Antibody mutations against a Cutaneotrichosporon ABM domain-containing protein

The starting design is an antibody Fv that sits against helices of an ABM domain-containing protein from Cutaneotrichosporon. All structures and binding effects here are model predictions, not experimental findings.

Target sequence: MSFYVIASMRAVSAQAADELAVLFTACREHAEKHEPGTLQYQPVRDMQDPLKFKVFEQYAGPEAVAAHTKTDVYRALGRAGKTLFEGGSKGITIERFQAVDAKGKL

Starting design: VH: EVQLQQSGPELEKPGASVKISCKASGYDFTGSSMNWVKQSNGKSLEWIGNIYTDDGETSYNQKFKGRATLTVDKSSSTAYMQLKSLTSEDSAVYYCARGKFYSPGLDYWGQGTTLTVSS VL: DIQMTQSPASLSASVGETVTITCRASKNVYLFLAWYQQKQGKSPQLLVYNAFFLAEGVPSRFSGSGSGTQFSLKINSLQPEDFGSYYCQHGRFDKYTFGGGTKLEIK

Here is the predicted structure of the unmutated complex.
Amino acid sequence: MSFYVIASMRAVSAQAADELAVLFTACREHAEKHEPGTLQYQPVRDMQDPLKFKVFEQYAGPEAVAAHTKTDVYRALGRAGKTLFEGGSKGITIERFQAVDAKGKL
Amino acid sequence: EVQLQQSGPELEKPGASVKISCKASGYDFTGSSMNWVKQSNGKSLEWIGNIYTDDGETSYNQKFKGRATLTVDKSSSTAYMQLKSLTSEDSAVYYCARGKFYSPGLDYWGQGTTLTVSS
Amino acid sequence: DIQMTQSPASLSASVGETVTITCRASKNVYLFLAWYQQKQGKSPQLLVYNAFFLAEGVPSRFSGSGSGTQFSLKINSLQPEDFGSYYCQHGRFDKYTFGGGTKLEIK
Repeated sequence: MSFYVIASMRAVSAQAADELAVLFTACREHAEKHEPGTLQYQPVRDMQDPLKFKVFEQYAGPEAVAAHTKTDVYRALGRAGKTLFEGGSKGITIERFQAVDAKGKL
Repeated sequence: EVQLQQSGPELEKPGASVKISCKASGYDFTGSSMNWVKQSNGKSLEWIGNIYTDDGETSYNQKFKGRATLTVDKSSSTAYMQLKSLTSEDSAVYYCARGKFYSPGLDYWGQGTTLTVSS
Repeated sequence: DIQMTQSPASLSASVGETVTITCRASKNVYLFLAWYQQKQGKSPQLLVYNAFFLAEGVPSRFSGSGSGTQFSLKINSLQPEDFGSYYCQHGRFDKYTFGGGTKLEIK
């Protein structure tokens, strides 16, 4: 059963946002080529505030999340957040969801 | 103004150890990484390793693992590279260079420290 | 480890010419590639990071391009101060490897 993650953060500057975009692109490419359990990894920028980012993520299961978090691109993004995110490492918000089925069950 | 000031030239014998310092000023020392680079004969550049100045985590080029040790002293904003078991192959110029946590851009470099290893 | 193959190893050119230096990575480094210039007797200076961002103070006649495993540094309308050595470097995360360098000499 797949589940979804939305990660939200804000860059400290326009330059930081551009550098984050490079990192997010690398994460998406890695997921597409090497992470079969990462079903979706879509970084996006807010259309009104170019410093605001979200990442829409979908995983096949907990083992897919574990595989994703062991990647070198994920680790690089975690380190980048210390200086590129407003609020540093604590500036990221992570929300987790499961699909709503026809019966409203998990 | 960002500056990286390295310790002076070193002359050593084979089998000895050396410790080179790199004092940083003009920026938040703990917001970056410090990298060490060897340059042989004014040509080849080799990355030795880096250290994250906030938590002291290190990464090394496999060629130098076990011989090179990178440390930092946050209170003096100084990074150190120790190189053990010296041979004449270690004769080179050694640079410290500031890096970001996530990108290859080494945007500020020290002046270099010349190491000569001879019997 | 990721190997970097830089070409050419040396290049002669005249002031006003346009030159291109290439760098190939043995594995995908995405956009995590930098270019450096080093003049005789000086420390390297960053020219380009993340494949195409110019470092502060670098003239617009320099440009970087490429992604993945193939990268180029282009220098339009060479000036006398552009002669020296050039190095590419991947920095996929916390591991870095330099290319072998390109010596750019006046013709």

Numbering runs sequentially along each chain. Heavy-chain Y52, D54, D55 and E57 face a basic patch formed by target R75, R79 and K82, while heavy-chain F101 and Y102 lie against largely nonpolar surface nearby. The light chain covers target V22, L23 and A26 and reaches toward D18, E19 and D72. Each variant is compared with the incumbent, the best design so far.

Does light-chain F53→M, in CDR-L2, enhance affinity over the starting design?

Result: Yes, predicted affinity is enhanced, and this variant becomes the incumbent. Phenylalanine rests against target D18, whereas methionine reaches E19 as well, and neighboring light-chain F52 gains contact with target V22. A flexible chain may follow this helix more closely than a rigid ring.

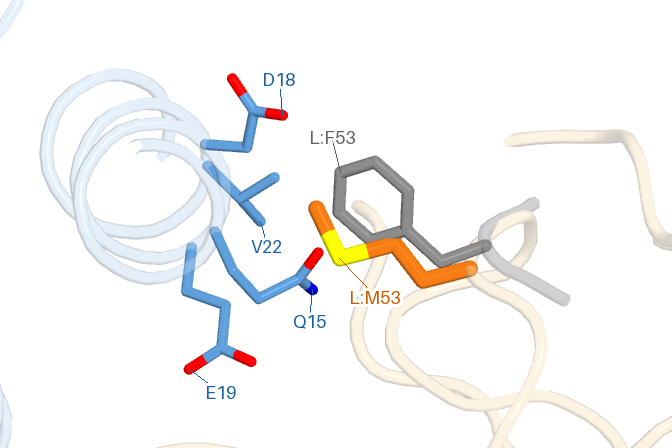
Light-chain F53→M near target D18, E19 and V22, with the old side chain gray, the new one orange and target residues blue. Throughout, dashed lines are the polar contacts of just the one model drawn; some don't hold up in repeat predictions, and the text doesn't count them.

Does light-chain D94→Q, in CDR-L3, improve binding to the target?

Result: Yes, predicted binding improves, and the mutation is kept. Aspartate forms a salt bridge with target R75, while glutamine has no lasting contact, so the contacts do not explain the gain. Possibly the bridge does not repay the cost of drawing a charge out of water.

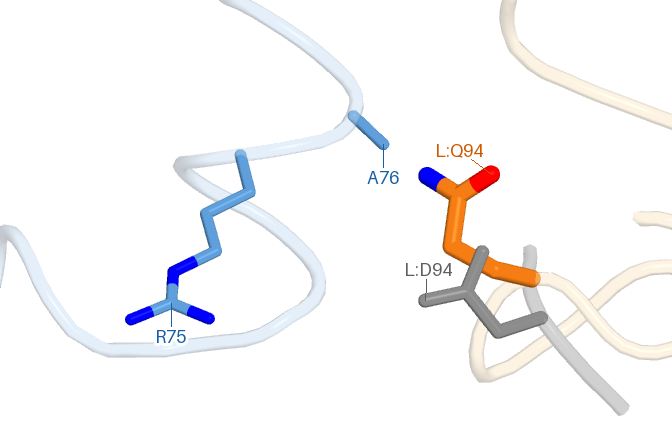
Light-chain D94→Q beside target R75 and A76.

Is binding impaired by light-chain Y30→F, in CDR-L1?

Result: Yes, it is severely impaired in the model. In the incumbent, tyrosine lies against target A26, E29 and V73, and phenylalanine holds on to A26 and E29 but loses V73. Only the hydroxyl is removed, which suggests that its reach or polarity matters, although no hydrogen bond is seen.

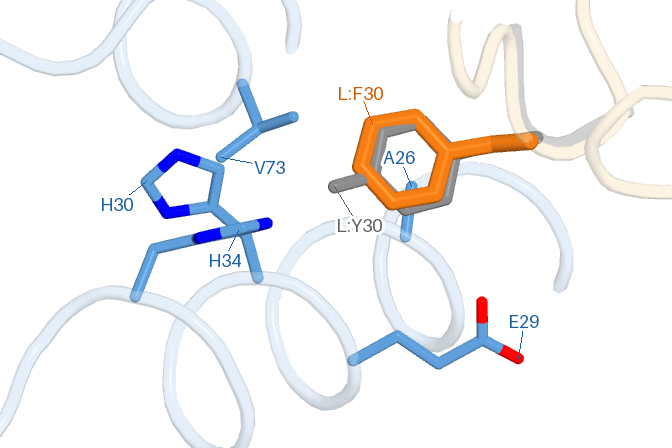
Light-chain Y30→F among target A26, E29, H30, H34 and V73.

Does the light-chain M53→K variant show enhanced affinity over the incumbent?

Result: No, predicted affinity is greatly diminished. Lysine makes a salt bridge with target D18 but gives up methionine's contact with E19, and light-chain framework residue Y49 loses its hydrogen bond and packing with E19 too. The new charge pair seems a poor exchange for that fit.

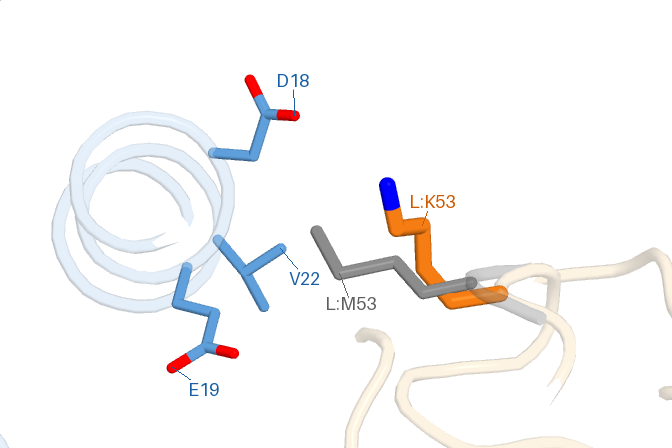
Light-chain M53→K near target D18, E19 and V22.

Does heavy-chain Y102→W, in CDR-H3, improve binding?

Result: No, it makes predicted binding much worse. Both residues hydrogen-bond to target E19 and touch L23, A80 and L84, but tryptophan trades packing against E19 for R79 and T83. Light-chain F93 gains target L23, while heavy-chain F101 loses target K82. The larger ring probably disturbs a site that tyrosine already fills.

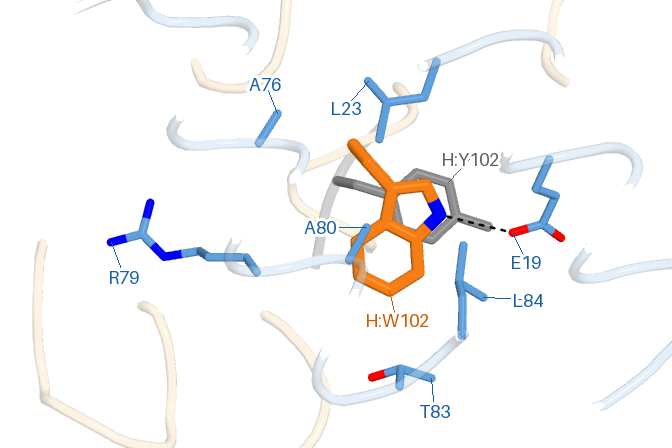
Heavy-chain Y102→W among target E19, L23, R79, A80, T83 and L84.

Is binding impaired by heavy-chain F101→V, also in CDR-H3?

Result: Yes, predicted binding is impaired. Phenylalanine spans target R79, K82 and T83, whereas valine reaches only R79. Arginine and lysine have long hydrocarbon stems, and a broad ring is likely to cover them better than a short, branched side chain.

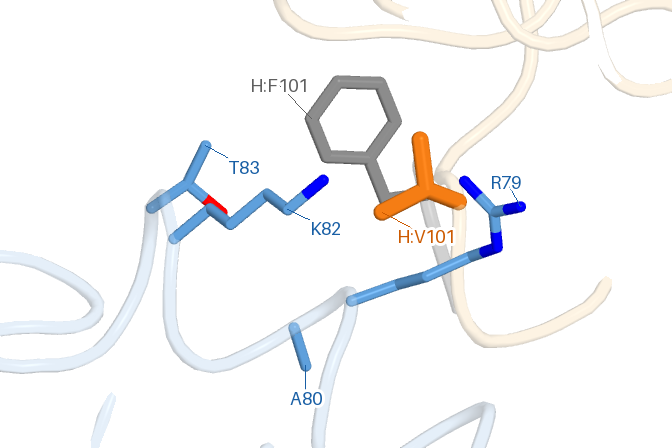
Heavy-chain F101→V against target R79, K82 and T83.

Does heavy-chain Y52→W, in CDR-H2, give higher affinity than the incumbent?

Result: No, computed affinity falls sharply. Tryptophan leans on target R79 just as tyrosine does, but heavy-chain F101 loses target K82. The added bulk finds no new partner and may displace the neighboring loop.

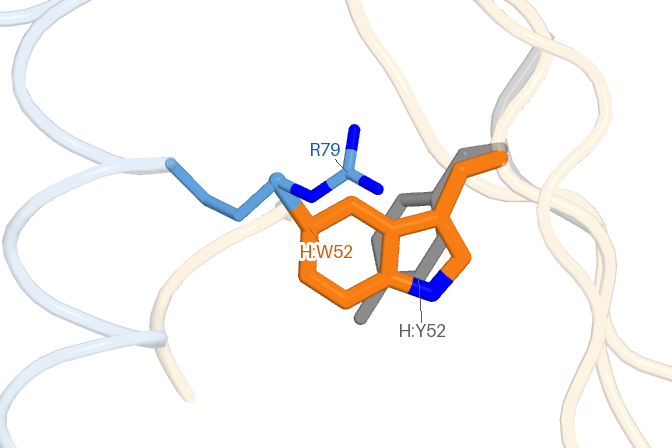
Heavy-chain Y52→W beside target R79.

Does light-chain F93→G, in CDR-L3, improve binding to the target?

Result: Yes, binding is predicted to improve, and this variant takes over as the incumbent. By this stage phenylalanine contacts only target D72, which glycine merely grazes. Light-chain R92, however, now presses against D72. Removing the ring may let the arginine settle closer to its acidic partner.

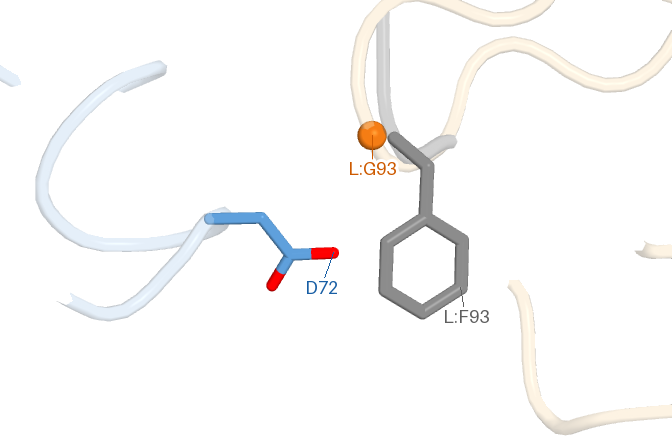
Light-chain F93→G beside target D72.

Is binding impaired by heavy-chain D55→R, in CDR-H2?

Result: Yes, predicted binding is badly impaired. Aspartate forms a salt bridge with target R79, but the arginine variant cannot be placed on the target with confidence, so its contacts are unknown. Repulsion from the basic patch is a plausible cause.

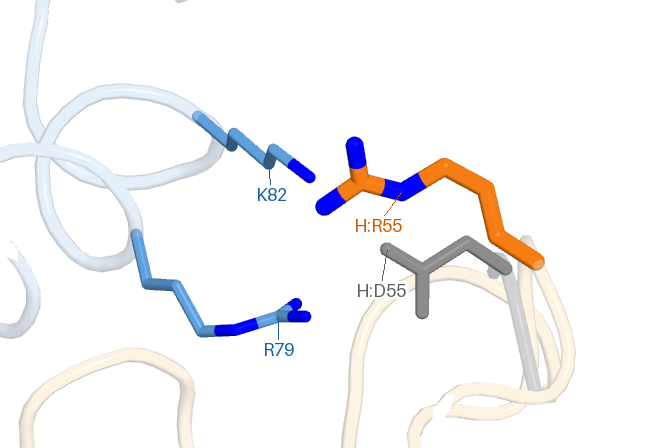
Heavy-chain D55→R near target R79 and K82, with the variant overlaid on the earlier design's pose.

With light-chain G93 in place, does heavy-chain Y52→W enhance affinity?

Result: No, predicted affinity is again greatly diminished. Contact with target R79 persists, but heavy-chain F101 loses target K82 and T83, and heavy-chain Y102 no longer nestles against target E19. In both backgrounds, tryptophan appears to unsettle CDR-H3.

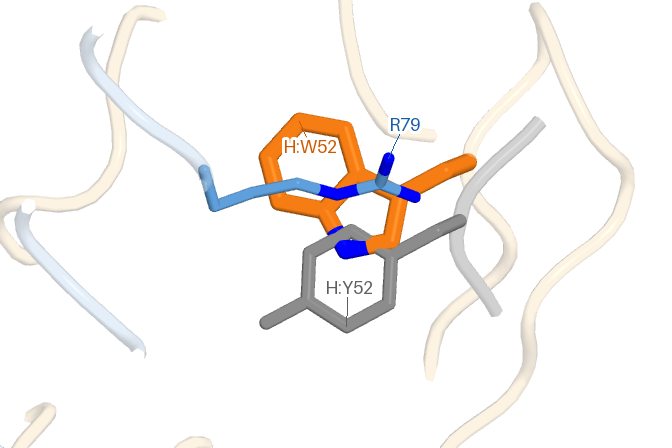
Heavy-chain Y52→W next to target R79.

Does the reversion light-chain M53→F improve binding?

Result: No, it makes modelled binding worse. This time both side chains touch target D18 and E19, while heavy-chain Y102 loses a contact it has acquired with target A76. Methionine's advantage therefore seems to lie in finer details of fit than simply reaching E19.

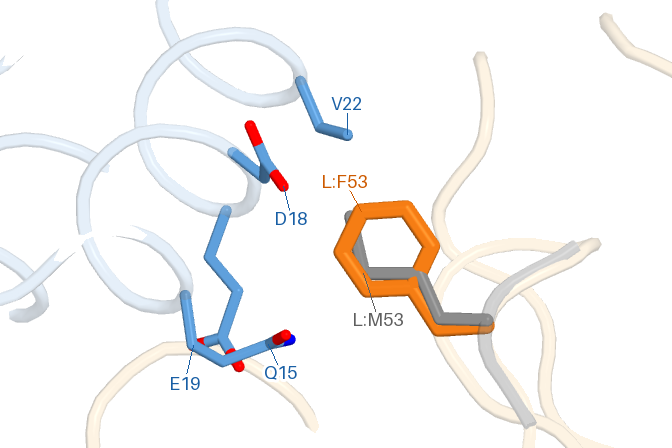
Light-chain M53→F near target Q15, D18, E19 and V22.

Is binding impaired by light-chain Y30→L?

Result: Yes, the model predicts a large loss. Leucine retains target A26 and E29 but misses V73, and light-chain F32 comes away from target V22 and A26. A nonpolar side chain alone seems insufficient here, and tyrosine may also support the rest of the loop.

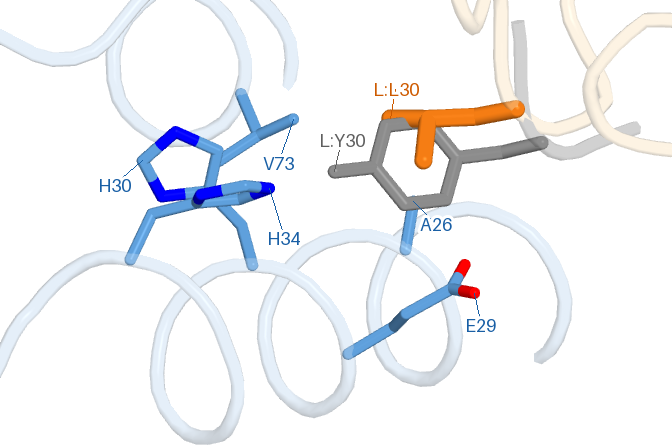
Light-chain Y30→L among target A26, E29, H30, H34 and V73.

Does the light-chain Y30→T variant show enhanced affinity over the incumbent?

Result: No, expected affinity is far lower. Threonine only brushes target A26 and E29 and misses V73. Farther away, heavy-chain F101 loses target K82 and T83, and light-chain R92 loses its packing against target D72. A hydroxyl on a short side chain apparently cannot replace tyrosine, whose contact with V73 none of the substitutes preserves.

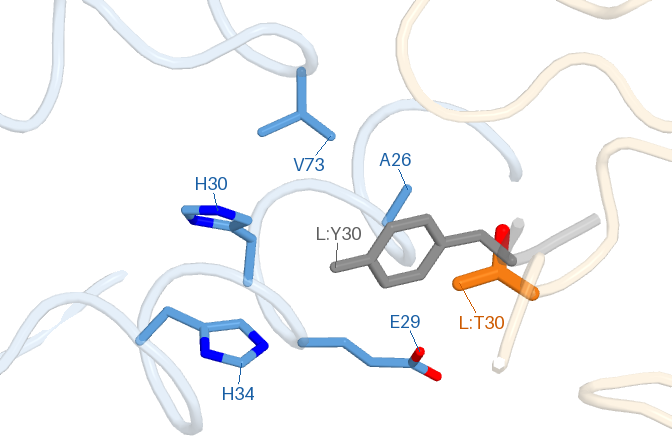
Light-chain Y30→T among target A26, E29, H30, H34 and V73.

Does heavy-chain Y102→W improve binding now that the incumbent carries light-chain G93?

Result: No, predicted binding is worse. Tryptophan matches tyrosine's packing against target E19, L23, A76, A80 and L84 but lacks the hydrogen bond to E19. The earlier tryptophan variant keeps that bond and still suffers, so ring size or shape is the likelier shared cause.

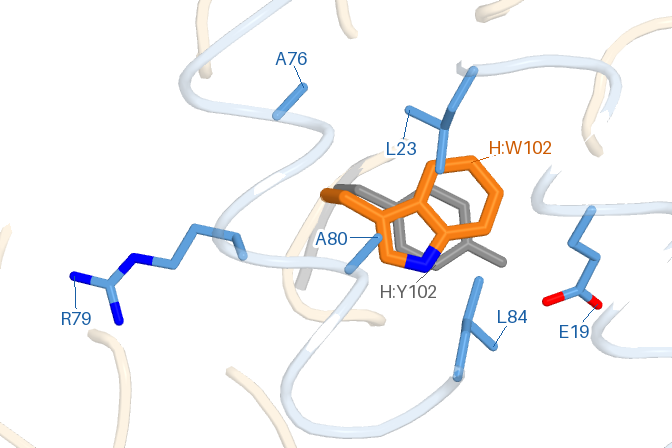
Heavy-chain Y102→W among target E19, L23, A76, A80 and L84.

Is binding impaired by light-chain G93→A?

Result: No, predicted binding is preserved at about the same level, and the incumbent keeps glycine. Where glycine hardly meets target D72, alanine rests against it and adds a backbone hydrogen bond, with no clear benefit. This suggests that the position favors small size more than any particular contact.

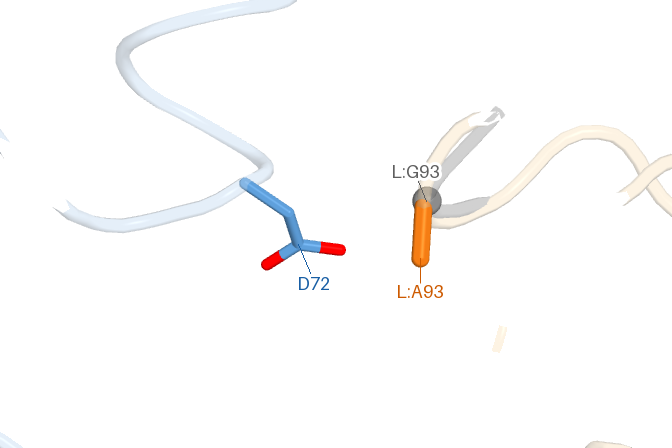
Light-chain G93→A beside target D72.

Does the heavy-chain Y52→E variant show enhanced affinity over the incumbent?

Result: No, predicted affinity is comparable, and tyrosine stays. Glutamate replaces packing on target R79 with salt bridges to R79 and K82. Target R79 also gains hydrogen bonds with the backbone of heavy-chain F101 and with light-chain Q94, which now lies against it, but loses its bridges to heavy-chain D54, D55 and E57. The arginine seems to swap partners with little net gain.

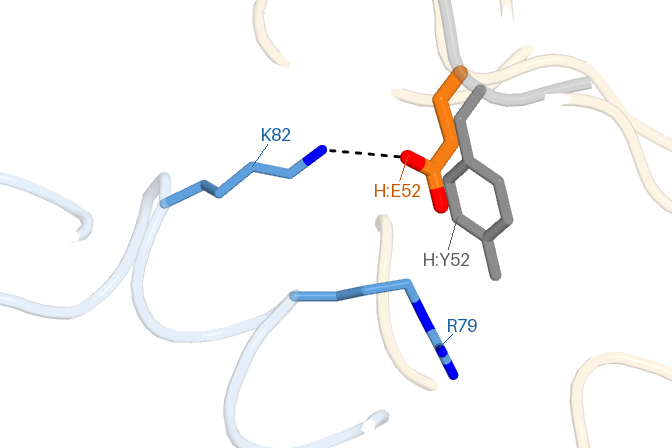
Heavy-chain Y52→E near target R79 and K82.

The best design overall carries light-chain F53→M, F93→G and D94→Q, with the heavy chain unchanged. It is predicted to bind far better than the starting design, and its interface is modelled with confidence.

Final design: VH: EVQLQQSGPELEKPGASVKISCKASGYDFTGSSMNWVKQSNGKSLEWIGNIYTDDGETSYNQKFKGRATLTVDKSSSTAYMQLKSLTSEDSAVYYCARGKFYSPGLDYWGQGTTLTVSS VL: DIQMTQSPASLSASVGETVTITCRASKNVYLFLAWYQQKQGKSPQLLVYNAFMLAEGVPSRFSGSGSGTQFSLKINSLQPEDFGSYYCQHGRGQKYTFGGGTKLEIK

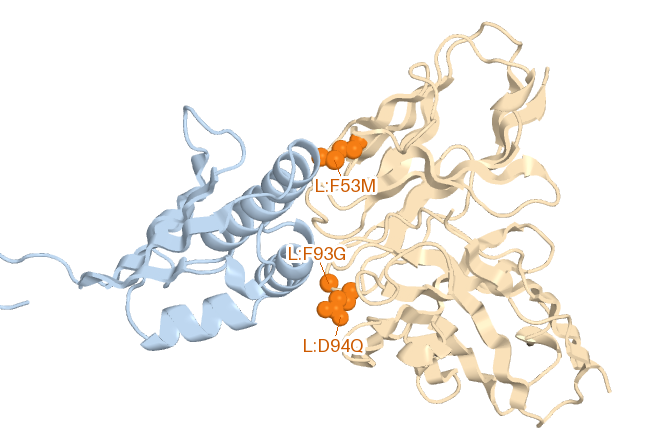
The final complex, with the target pale blue, the binder pale orange and side chains that differ from the start shown as orange spheres.

What does this target want from a binder? The predictions favor well-fitted aromatic residues: light-chain Y30 reaching across target A26, E29 and V73, heavy-chain F101 covering target R79, K82 and T83, and heavy-chain Y102 linking target E19 to the nonpolar surface around L23, A80 and L84. They also favor an acidic CDR-H2 opposite the basic patch, though of heavy-chain D54, D55 and E57 only D55 is tested. Heavy-chain position 52 accepts tyrosine or glutamate.

In the light chain, the model prefers flexible, uncharged methionine at 53, glycine or alanine at 93 beside the salt bridge between R92 and target D72, and glutamine over aspartate at 94. It disfavors tryptophan at heavy-chain 52 or 102, positive charge at heavy-chain 55 or light-chain 53, and smaller replacements for light-chain Y30 or heavy-chain F101. In these predictions, a new salt bridge is no guarantee of a gain, and its effect on neighboring contacts deserves equal attention.